# Designing an antibody Fv against the Elf-3 PNT domain

The surface this antibody covers on the PNT domain of human ETS-related transcription factor Elf-3 is a patch of helices and loops, mixing charged side chains with hydrophobic ones.

Target sequence: NPQMSLEGTEKASWLGEQPQFWSKTQVLDWISYQVEKNKYDASAIDFSRCDMDGATLCNCALEELRLVFGPLGDQLHAQLRDLTSSS

Starting Fv: VH: QVQLQQWGAGLLKPSETLSLTCAVYGGSFSDNVWSWIRQPPGKGLEWIGEIFPSGRAYYNPSLKSRVTMSVDTSKNQFSLKVSSVTAADTAVYFCARITYEGSAMDVWGKGTTVTVSS VL: QSVLTQPPSASGTPGQRVSISCSGSSSKTVIHLVWWYQQLPGTAPKLLIFRSSNRPSGVPDRFSGSKSGTSASLAISGLRSEDEADYYCAAVLGFFGSWVFGTGTKVTVL

Backbone model:
């Protein structure tokens, strides 16, 4: 993953796994990646609400993601659909 | 400019079901999340739950087994039911709007005093 | 079992600055974002601060919120008699819909 520094940092922990099977740590890593990738203001996100596993995340409706993540919620929803569809 | 008007029976006996309704004026019902909060006499605020216009609801875990919320989008209303009430359910009950921007309870109803007596 | 702890009271004279703290019950509980509500006697709460430091339209700039490490703070500068009220912090702890209100602080203007 070229967007995650491979020099002295962990590889993206969620790669190679279907989102519904992600652990809580993998969900948080993925959300953090999406925040950085989309240049979203991390201070606007309530990371206290991100204590969920992949199964829970995949069951979120768009309206729920919008409540927690604001405009980023639309992007997260679309990315999750892409990841589950193309596998 | 959004205004909330709430009503329901204010005096209940133990074991009865509390039923409150909140009507939304001057705003979009389907663009917001709706909530109920209560405040026992002389005590702090306790969140009861929230409901999306879709009908999907989330409740305070301590109350979840006795609480049901619902929406009536044709009337721009949402409702609260609390079953098997006891004296511990005596409180002022408020309805409120939760905005997607800010994720905040930014508009509140005036409150309904509910007393559970013998 | 998370509780948001506030001092039970705070006081000041007109013109002074009053600060109210809000913190989790455990040193390992990190509060990321905090909301503040003002409740004047006999009225419904009113949103004062959202997402730790943002003021909604109509809230005077003498109300400010901040967060440092594991705790959050509300400051009222230029204290006025109309600021005499109860103040509650709030946060969402855990997954969706777990709002927790702080224990409340009664502000008295002397």
């Amino acid at each position: 993953n070229p967007q995650m520094s491979l020099e002295g940092t962990e590889k993206a922990s969620w790669l190679g796994e279907q989102p519904q099977f992600w652990s809580k740590t993998q969900v948080l890593d993925w959300i953090s990646y999406q925040v950085e990738k989309n240049k979203y203001d991390a201070s606007a996100i309530d990371f206290s609400r991100c204590d969920m596993d992949g199964a829970t995340l995949c069951n979120c409706a768009l309206e729920e993601l919008r409540l927690v993540f604001g405009p980023l919620g639309d992007q997260l929803h679309a990315q999750l659909r892409d990841l589950t569809s193309s596998s | 400019q959004v205004q909330l008007q709430q009503w329901g029976a204010g005096l209940l006996k133990p074991s009865e079901t509390l039923s409150l309704t909140c009507a939304v004026y001057g705003g979009s019902f389907s663009d917001n999340v709706w909530s109920w909060i209560r405040q026992p006499p002389g005590k702090g605020l306790e969140w009861i739950g929230e409901i999306f216009p879709s009908g999907r609801a989330y409740y305070n875990p301590s109350l979840k087994s006795r609480v049901t919320m619902s929406v009536d989008t044709s009337k721009n209303q949402f409702s609260l039911k609390v079953s098997s009430v006891t004296a511990a359910d005596t409180a002022v009950y408020f309805c409120a709007r939760i905005t997607y921007e800010g994720s905040a309870m930014d508009v509140w109803g005036k409150g309904t005093t509910v007393t559970v007596s013998s | 079992q998370s509780v948001l702890t506030q001092p039970p009271s705070a006081s000041g004279t007109p013109g002074q600055r009053v600060s109210i703290s809000c913190s989790g019950s455990s040193s390992k509980t990190v509060i990321h974002l905090v909301w503040w509500y003002q409740q004047l006697p006999g009225t419904a709460p009113k949103l004062l601060i959202f997402r730790s430091s943002n003021r909604p339209s109509g809230v005077p700039d003498r109300f400010s919120g901040s967060k440092s490490g594991t705790s959050a703070s509300l400051a009222i500068s230029g204290l006025r008699s109309e600021d005499e009220a109860d103040y509650y912090c709030a946060a969402v702890l855990g997954f969706f819909g777990s709002w927790v209100f702080g224990t409340g602080t009664k502000v008295t203007v002397l």

All structures and outcomes here are computed predictions, untested by experiment. Numbering is sequential along each chain, and binder residues are marked heavy or light. Each mutant is built on and compared with the template, the best design so far.

1. What do heavy Tyr100Val, light Leu33Ser and light Val92Pro do? Result: The mutant scores far below the template. Heavy Tyr100 originally rests against target Arg66 and Leu67, light Leu33 against target Asp46, and light Val92 against target Arg49. Smaller side chains may give up packing, but the mutant has no reliable pose to show it.

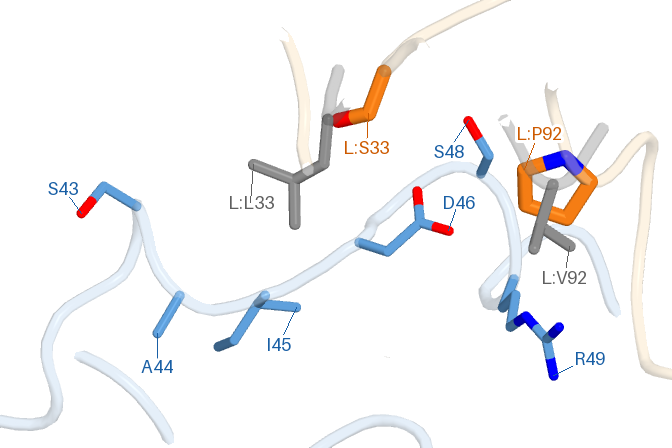
Light Val92Pro and Leu33Ser near target Asp46 and Arg49, with old side chains gray, new ones orange and target residues blue. Only one of the repeated predictions is pictured each time, with dashes for its possible hydrogen bonds; some don't hold up in repeat predictions, and the text doesn't count them.

2. How do heavy Phe52Asn, heavy Tyr58Ile and light Leu33Tyr fare? Result: They are predicted to destabilize the complex greatly. In the template's CDR-H2, heavy Phe52 covers target Glu63, Glu64 and Leu67, while heavy Tyr58 hydrogen-bonds to target Glu64. Isoleucine's side chain cannot make that bond, though the new contacts are too uncertain to read.

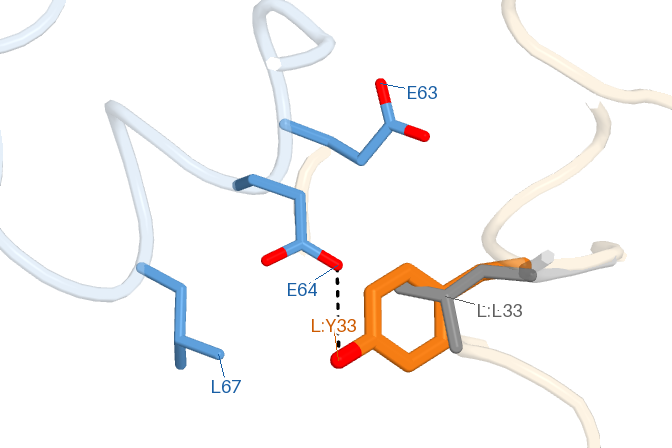
Light Leu33Tyr with target Glu63, Glu64 and Leu67, the template overlaid on the new pose.

3. What follows from light Leu33His and Val92Ala? Result: The mutant scores about level with the template, which stays. Light His33 keeps the packing on target Asp46 and hydrogen-bonds to the backbone of target Ser43. Light Ala92 still meets target Arg49, which gains a salt bridge to heavy Glu50. The added contacts bring no clear benefit.

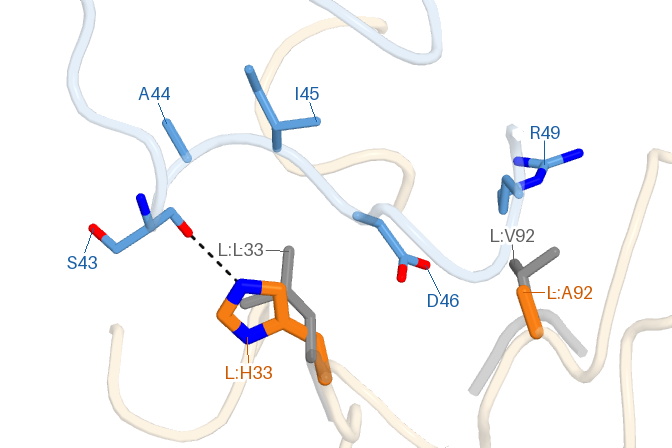
Light Leu33His and Val92Ala with target Ser43, Asp46 and Arg49.

4. What about light Arg51Trp and Val92Glu? Result: This pair scores far below the template. The original residues touch target Ala44 and Arg49, respectively. Glutamate might seem a natural partner for that arginine, but no dependable pose emerges to support a salt bridge.

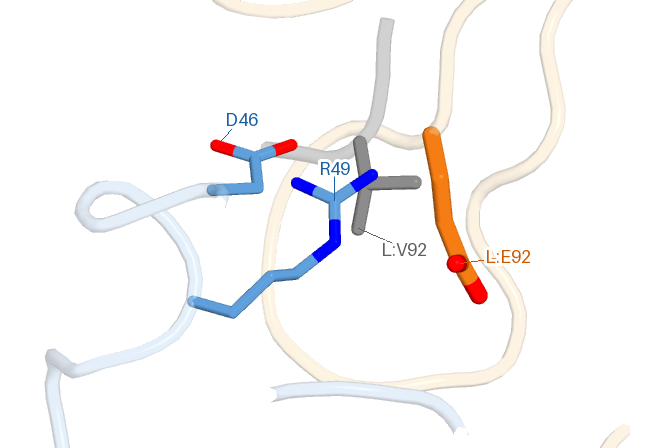
Light Val92Glu with target Asp46 and Arg49.

5. How do heavy Glu50Phe, light Val92Tyr and light Gly94Tyr compare? Result: They are predicted to destabilize the complex. Light Val92 lies against target Arg49, while heavy Glu50 and light Gly94 only graze the target. Three new rings may crowd this region, although their placement is uncertain.

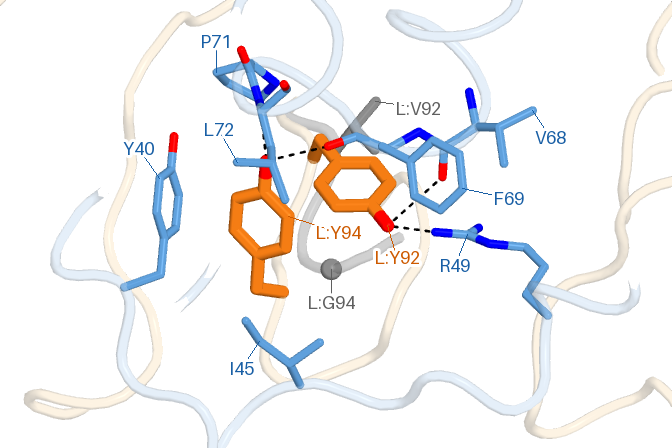
Light Val92Tyr and Gly94Tyr with target Arg49, Val68 and Phe69, the template overlaid on the new pose.

6. What happens with heavy Tyr100Phe, heavy Gly102Ser and light Leu33Ser? Result: Strong destabilization is predicted. Phenylalanine retains the ring that meets target Arg66 and Leu67, and heavy Gly102 has no lasting contact to lose. Suspicion falls on light Leu33Ser, shared with mutant 1, but it is never tested alone and no trustworthy pose is available.

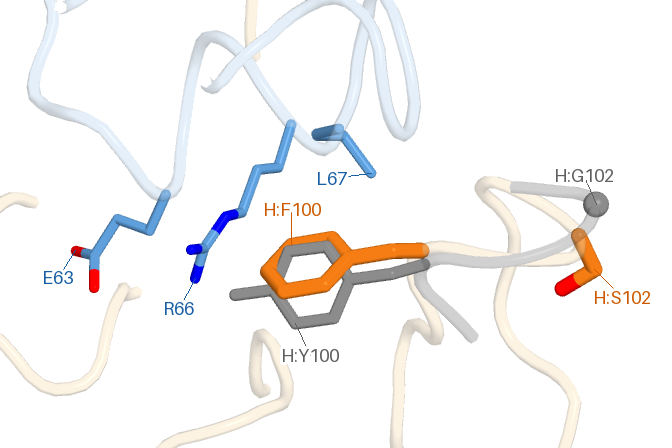
Heavy Tyr100Phe and Gly102Ser with target Glu63, Arg66 and Leu67.

7. Where do heavy Phe52Arg and Ser103Val leave the design? Result: It scores below the template. Heavy Arg52 forms a salt bridge with target Glu64 but leaves target Leu67, where heavy Val103 replaces a hydrogen bond with packing. Heavy Ser54 and Tyr58 also lose their bonds to the target glutamates, so the new charge pair may cost more than it supplies.

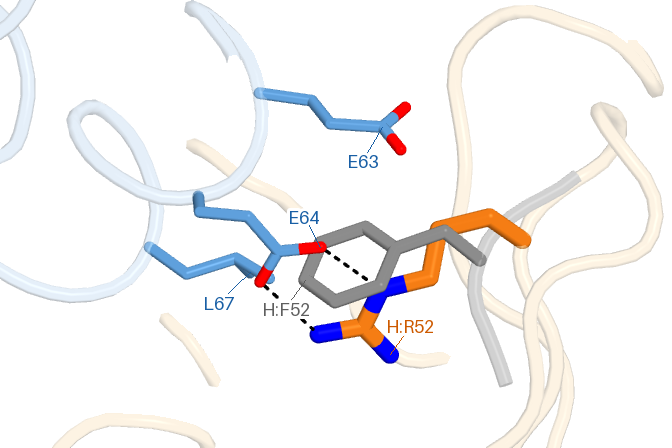
Heavy Phe52Arg with target Glu63, Glu64 and Leu67.

8. What if heavy Phe52Arg comes with light His32Val and Val92Glu? Result: The mutant scores far below the template. Light His32 originally hydrogen-bonds to the backbone of target Ile45 and lies against target Asp46 and Phe47. Valine has no polar side chain to offer, but without a credible pose the three effects remain unresolved.

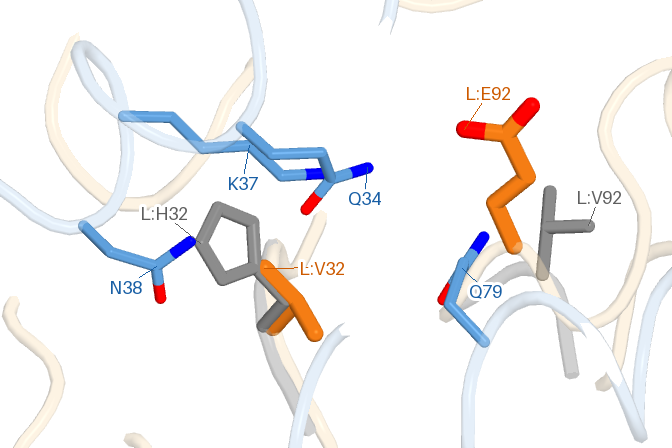
Light His32Val and Val92Glu with target Gln34, Lys37 and Asn38, the template overlaid on the new pose.

9. What do heavy Arg56Asn, heavy Tyr58Asp and light Phe95Leu bring? Result: They are predicted to destabilize the complex. Heavy Asn56 trades a salt bridge with target Glu64 for a hydrogen bond to target Glu63, and heavy Asp58 puts a negative charge beside target Glu64. Light Leu95 keeps the contacts with target Met52 and Thr56, so electrostatics is the likelier cause.

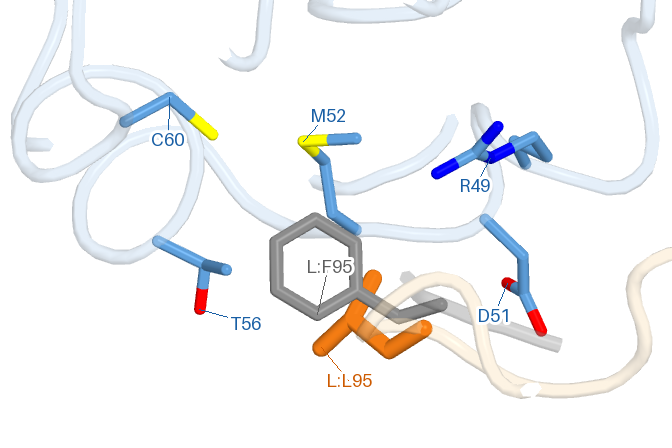
Light Phe95Leu with target Met52, Thr56 and Cys60.

10. How do heavy Val33Trp, Phe52Tyr and Thr99Val perform? Result: The mutant scores below the template. Heavy Trp33 extends from target Leu67 onto target Glu63 and Glu64, while heavy Tyr52 keeps only target Glu63. Heavy Tyr100 loses target Leu67, and light His32 loses its hydrogen bond. The added bulk may displace useful neighbours.

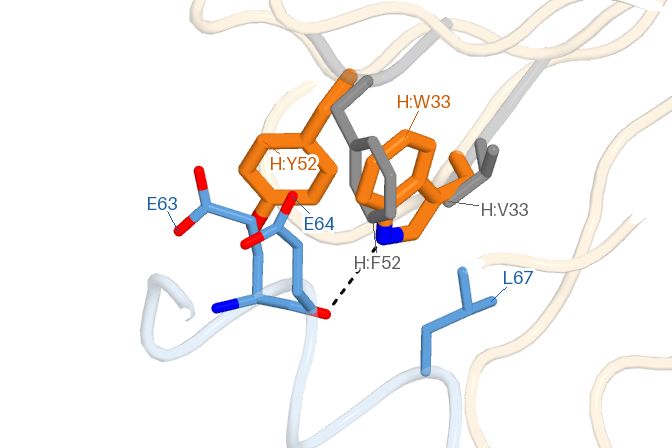
Heavy Val33Trp and Phe52Tyr with target Glu63, Glu64 and Leu67.

11. What is the effect of heavy Tyr100Ile and light Phe95Met? Result: Predicted stability is essentially unchanged, and the template stays. Heavy Ile100 still meets target Arg66 and Leu67, while light Met95 keeps target Met52 and Thr56 and adds Asp51. Neither position appears to require an aromatic ring.

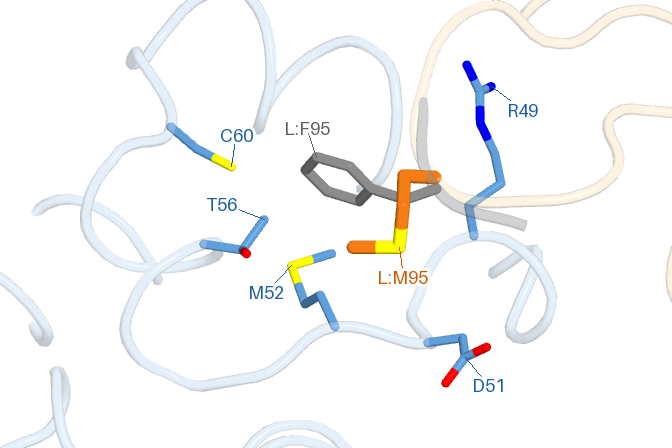
Light Phe95Met with target Asp51, Met52 and Thr56.

12. What comes of light Val92Trp, Phe95Val and Gly97Glu? Result: The mutant roughly ties the template and is not kept. Light Trp92 retains target Arg49 and adds packing and a backbone hydrogen bond with target Ser48. Light Val95 loses target Met52 and Thr56, and light Glu97 makes no lasting contact. Gains and losses plausibly cancel.

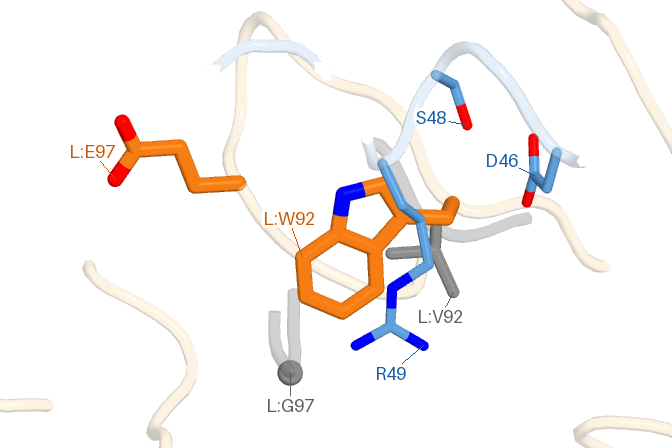
Light Val92Trp and Gly97Glu with target Asp46, Ser48 and Arg49.

13. How does the complex respond to heavy Tyr58Arg, light Val30Met and light Arg51Phe? Result: It scores about the same, leaving the template in place. Heavy Arg58 swaps a hydrogen bond for a salt bridge with target Glu64, and light Phe51 still touches target Ala44. Light Met30 gains a backbone hydrogen bond to target Ser48, perhaps offset by the bond light His32 loses.

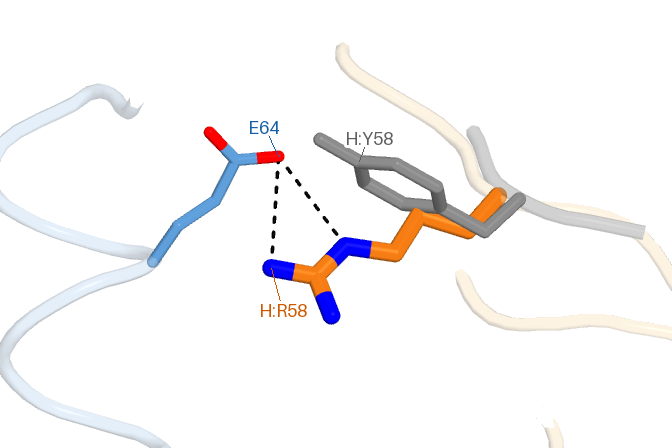
Heavy Tyr58Arg with target Glu64.

14. What do light His32Ser and Phe95Pro do? Result: They are predicted to stabilize the complex, and both enter the template. Light Ser32 hydrogen-bonds to the target backbone at Phe47 instead of Ile45 and nestles against target Asp46 and Ser48. Light Pro95 gives up target Thr56, keeps Met52, and bonds through its backbone to target Arg49. Smaller residues may let these loops fit more closely.

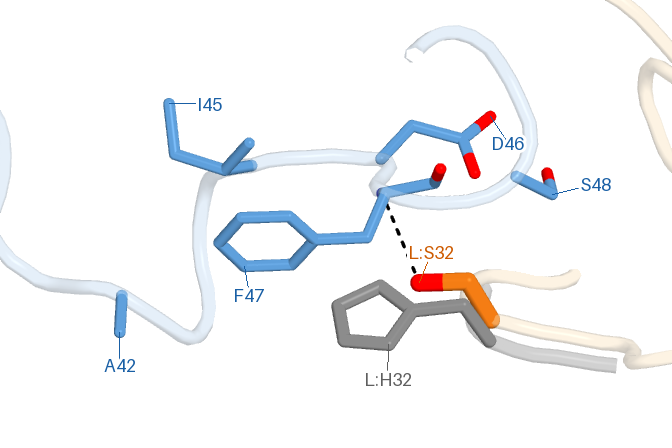
Light His32Ser with target Ile45, Asp46, Phe47 and Ser48.

15. How do heavy Ser103Arg and light Leu33His fare? Result: The mutant scores far below the new template. Heavy Ser103 hydrogen-bonds to the backbone of target Leu67, and a long arginine may not fit that arrangement. No reliable pose is available to confirm this.

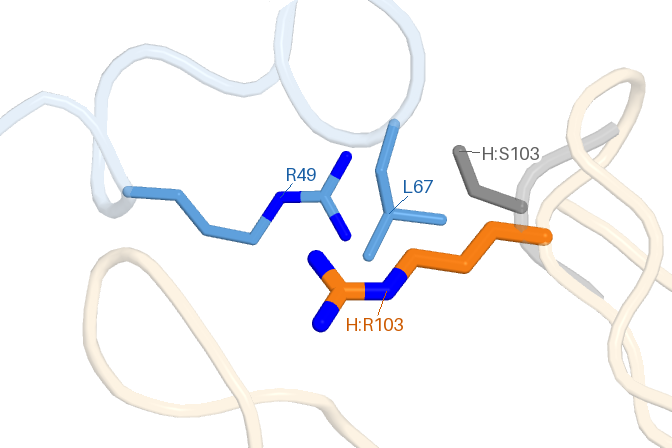
Heavy Ser103Arg with target Arg49 and Leu67.

16. What about light Arg51Gly with the reversion light Pro95Phe? Result: The mutant scores about level, and the template stands. Light Gly51 loses a hydrogen bond to the backbone of target Ala44. Light Phe95 exchanges the bond to target Arg49 for broader packing across target Met52, Thr56 and Cys60. This hints that light Ser32 matters more in mutant 14, though the second substitution clouds the comparison.

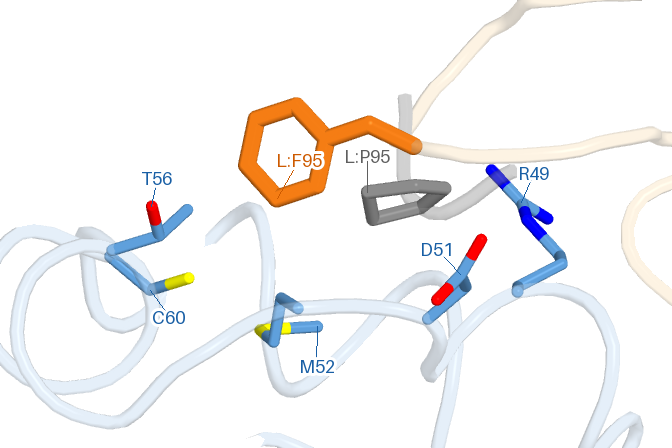
Light Pro95Phe with target Met52, Thr56 and Cys60.

17. What follows from heavy Tyr58His and Ala104Gly? Result: The mutant scores above the template and replaces it. Like the tyrosine, heavy His58 touches and hydrogen-bonds to target Glu64. Heavy position 104 has no persistent contact before or after, and heavy Ser103 loses its bond to target Leu67. The contacts do not explain the gain.

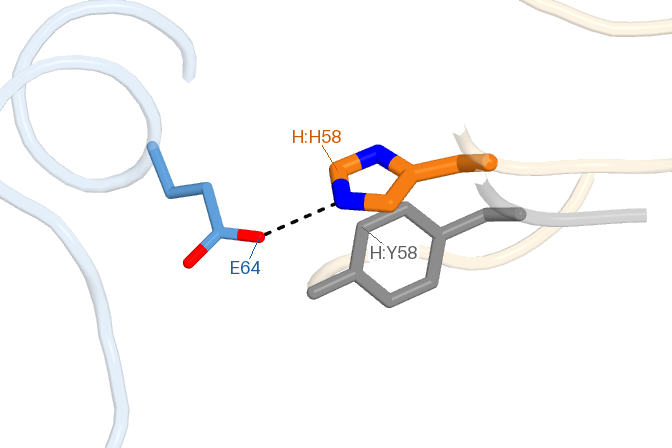
Heavy Tyr58His with target Glu64.

18. What happens with heavy Ser103Arg, light Leu33His and light Arg51Gly? Result: They are predicted to stabilize the complex slightly, and all are kept. Where leucine meets only target Asp46, light His33 spans target Ala44 to Asp46 and hydrogen-bonds with target Ser43, Ile45 and Asp46. Light Gly51 releases target Ala44, possibly making room. Unlike in mutant 15, heavy Ser103 has no bond left to lose, and its replacement makes no lasting contact either.

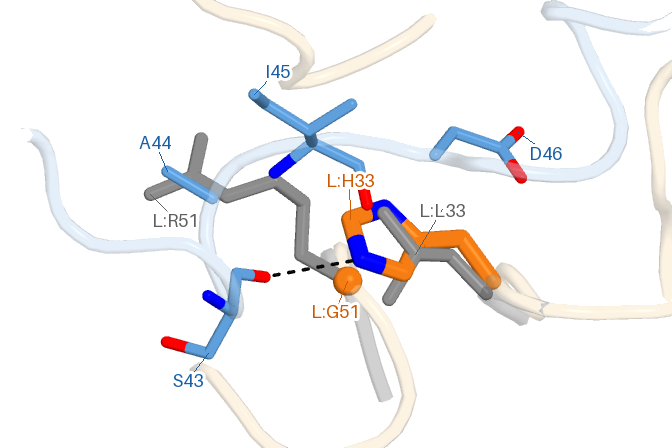
Light Leu33His and Arg51Gly with target Ser43, Ala44, Ile45 and Asp46.

Mutant 18 is the best design overall, carrying heavy Tyr58His, Ser103Arg and Ala104Gly with light His32Ser, Leu33His, Arg51Gly and Phe95Pro. It scores far above the start, and its interface is predicted with moderate confidence.

Final Fv: VH: QVQLQQWGAGLLKPSETLSLTCAVYGGSFSDNVWSWIRQPPGKGLEWIGEIFPSGRAHYNPSLKSRVTMSVDTSKNQFSLKVSSVTAADTAVYFCARITYEGRGMDVWGKGTTVTVSS VL: QSVLTQPPSASGTPGQRVSISCSGSSSKTVISHVWWYQQLPGTAPKLLIFGSSNRPSGVPDRFSGSKSGTSASLAISGLRSEDEADYYCAAVLGPFGSWVFGTGTKVTVL

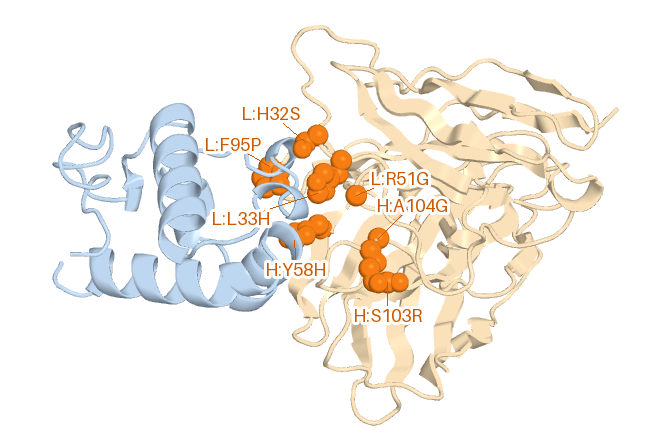
The final complex, with the target pale blue, the binder pale orange and side chains that differ from the start as orange spheres.

Because every mutant combines substitutions, what this target wants from each position is an inference. Around target Glu63, Glu64 and Leu67, the predictions favor phenylalanine at heavy 52, flanked by hydrogen-bond donors or positive charges: heavy Ser54, Arg56 and His58. Heavy 100 suits a sizeable hydrophobic side chain against target Arg66 and Leu67.

Along target Ser43 to Arg49, they favor polar residues that reach the backbone, namely light Ser32 and, in the right surroundings, light His33. Light Val92, Pro95 and the unvaried Phe96 supply nonpolar packing, with some freedom of size at light 92 and 95. The predictions argue against acidic residues beside target Glu64 and, more tentatively, against replacing heavy Phe52 or placing serine at light 33 or glutamate at light 92.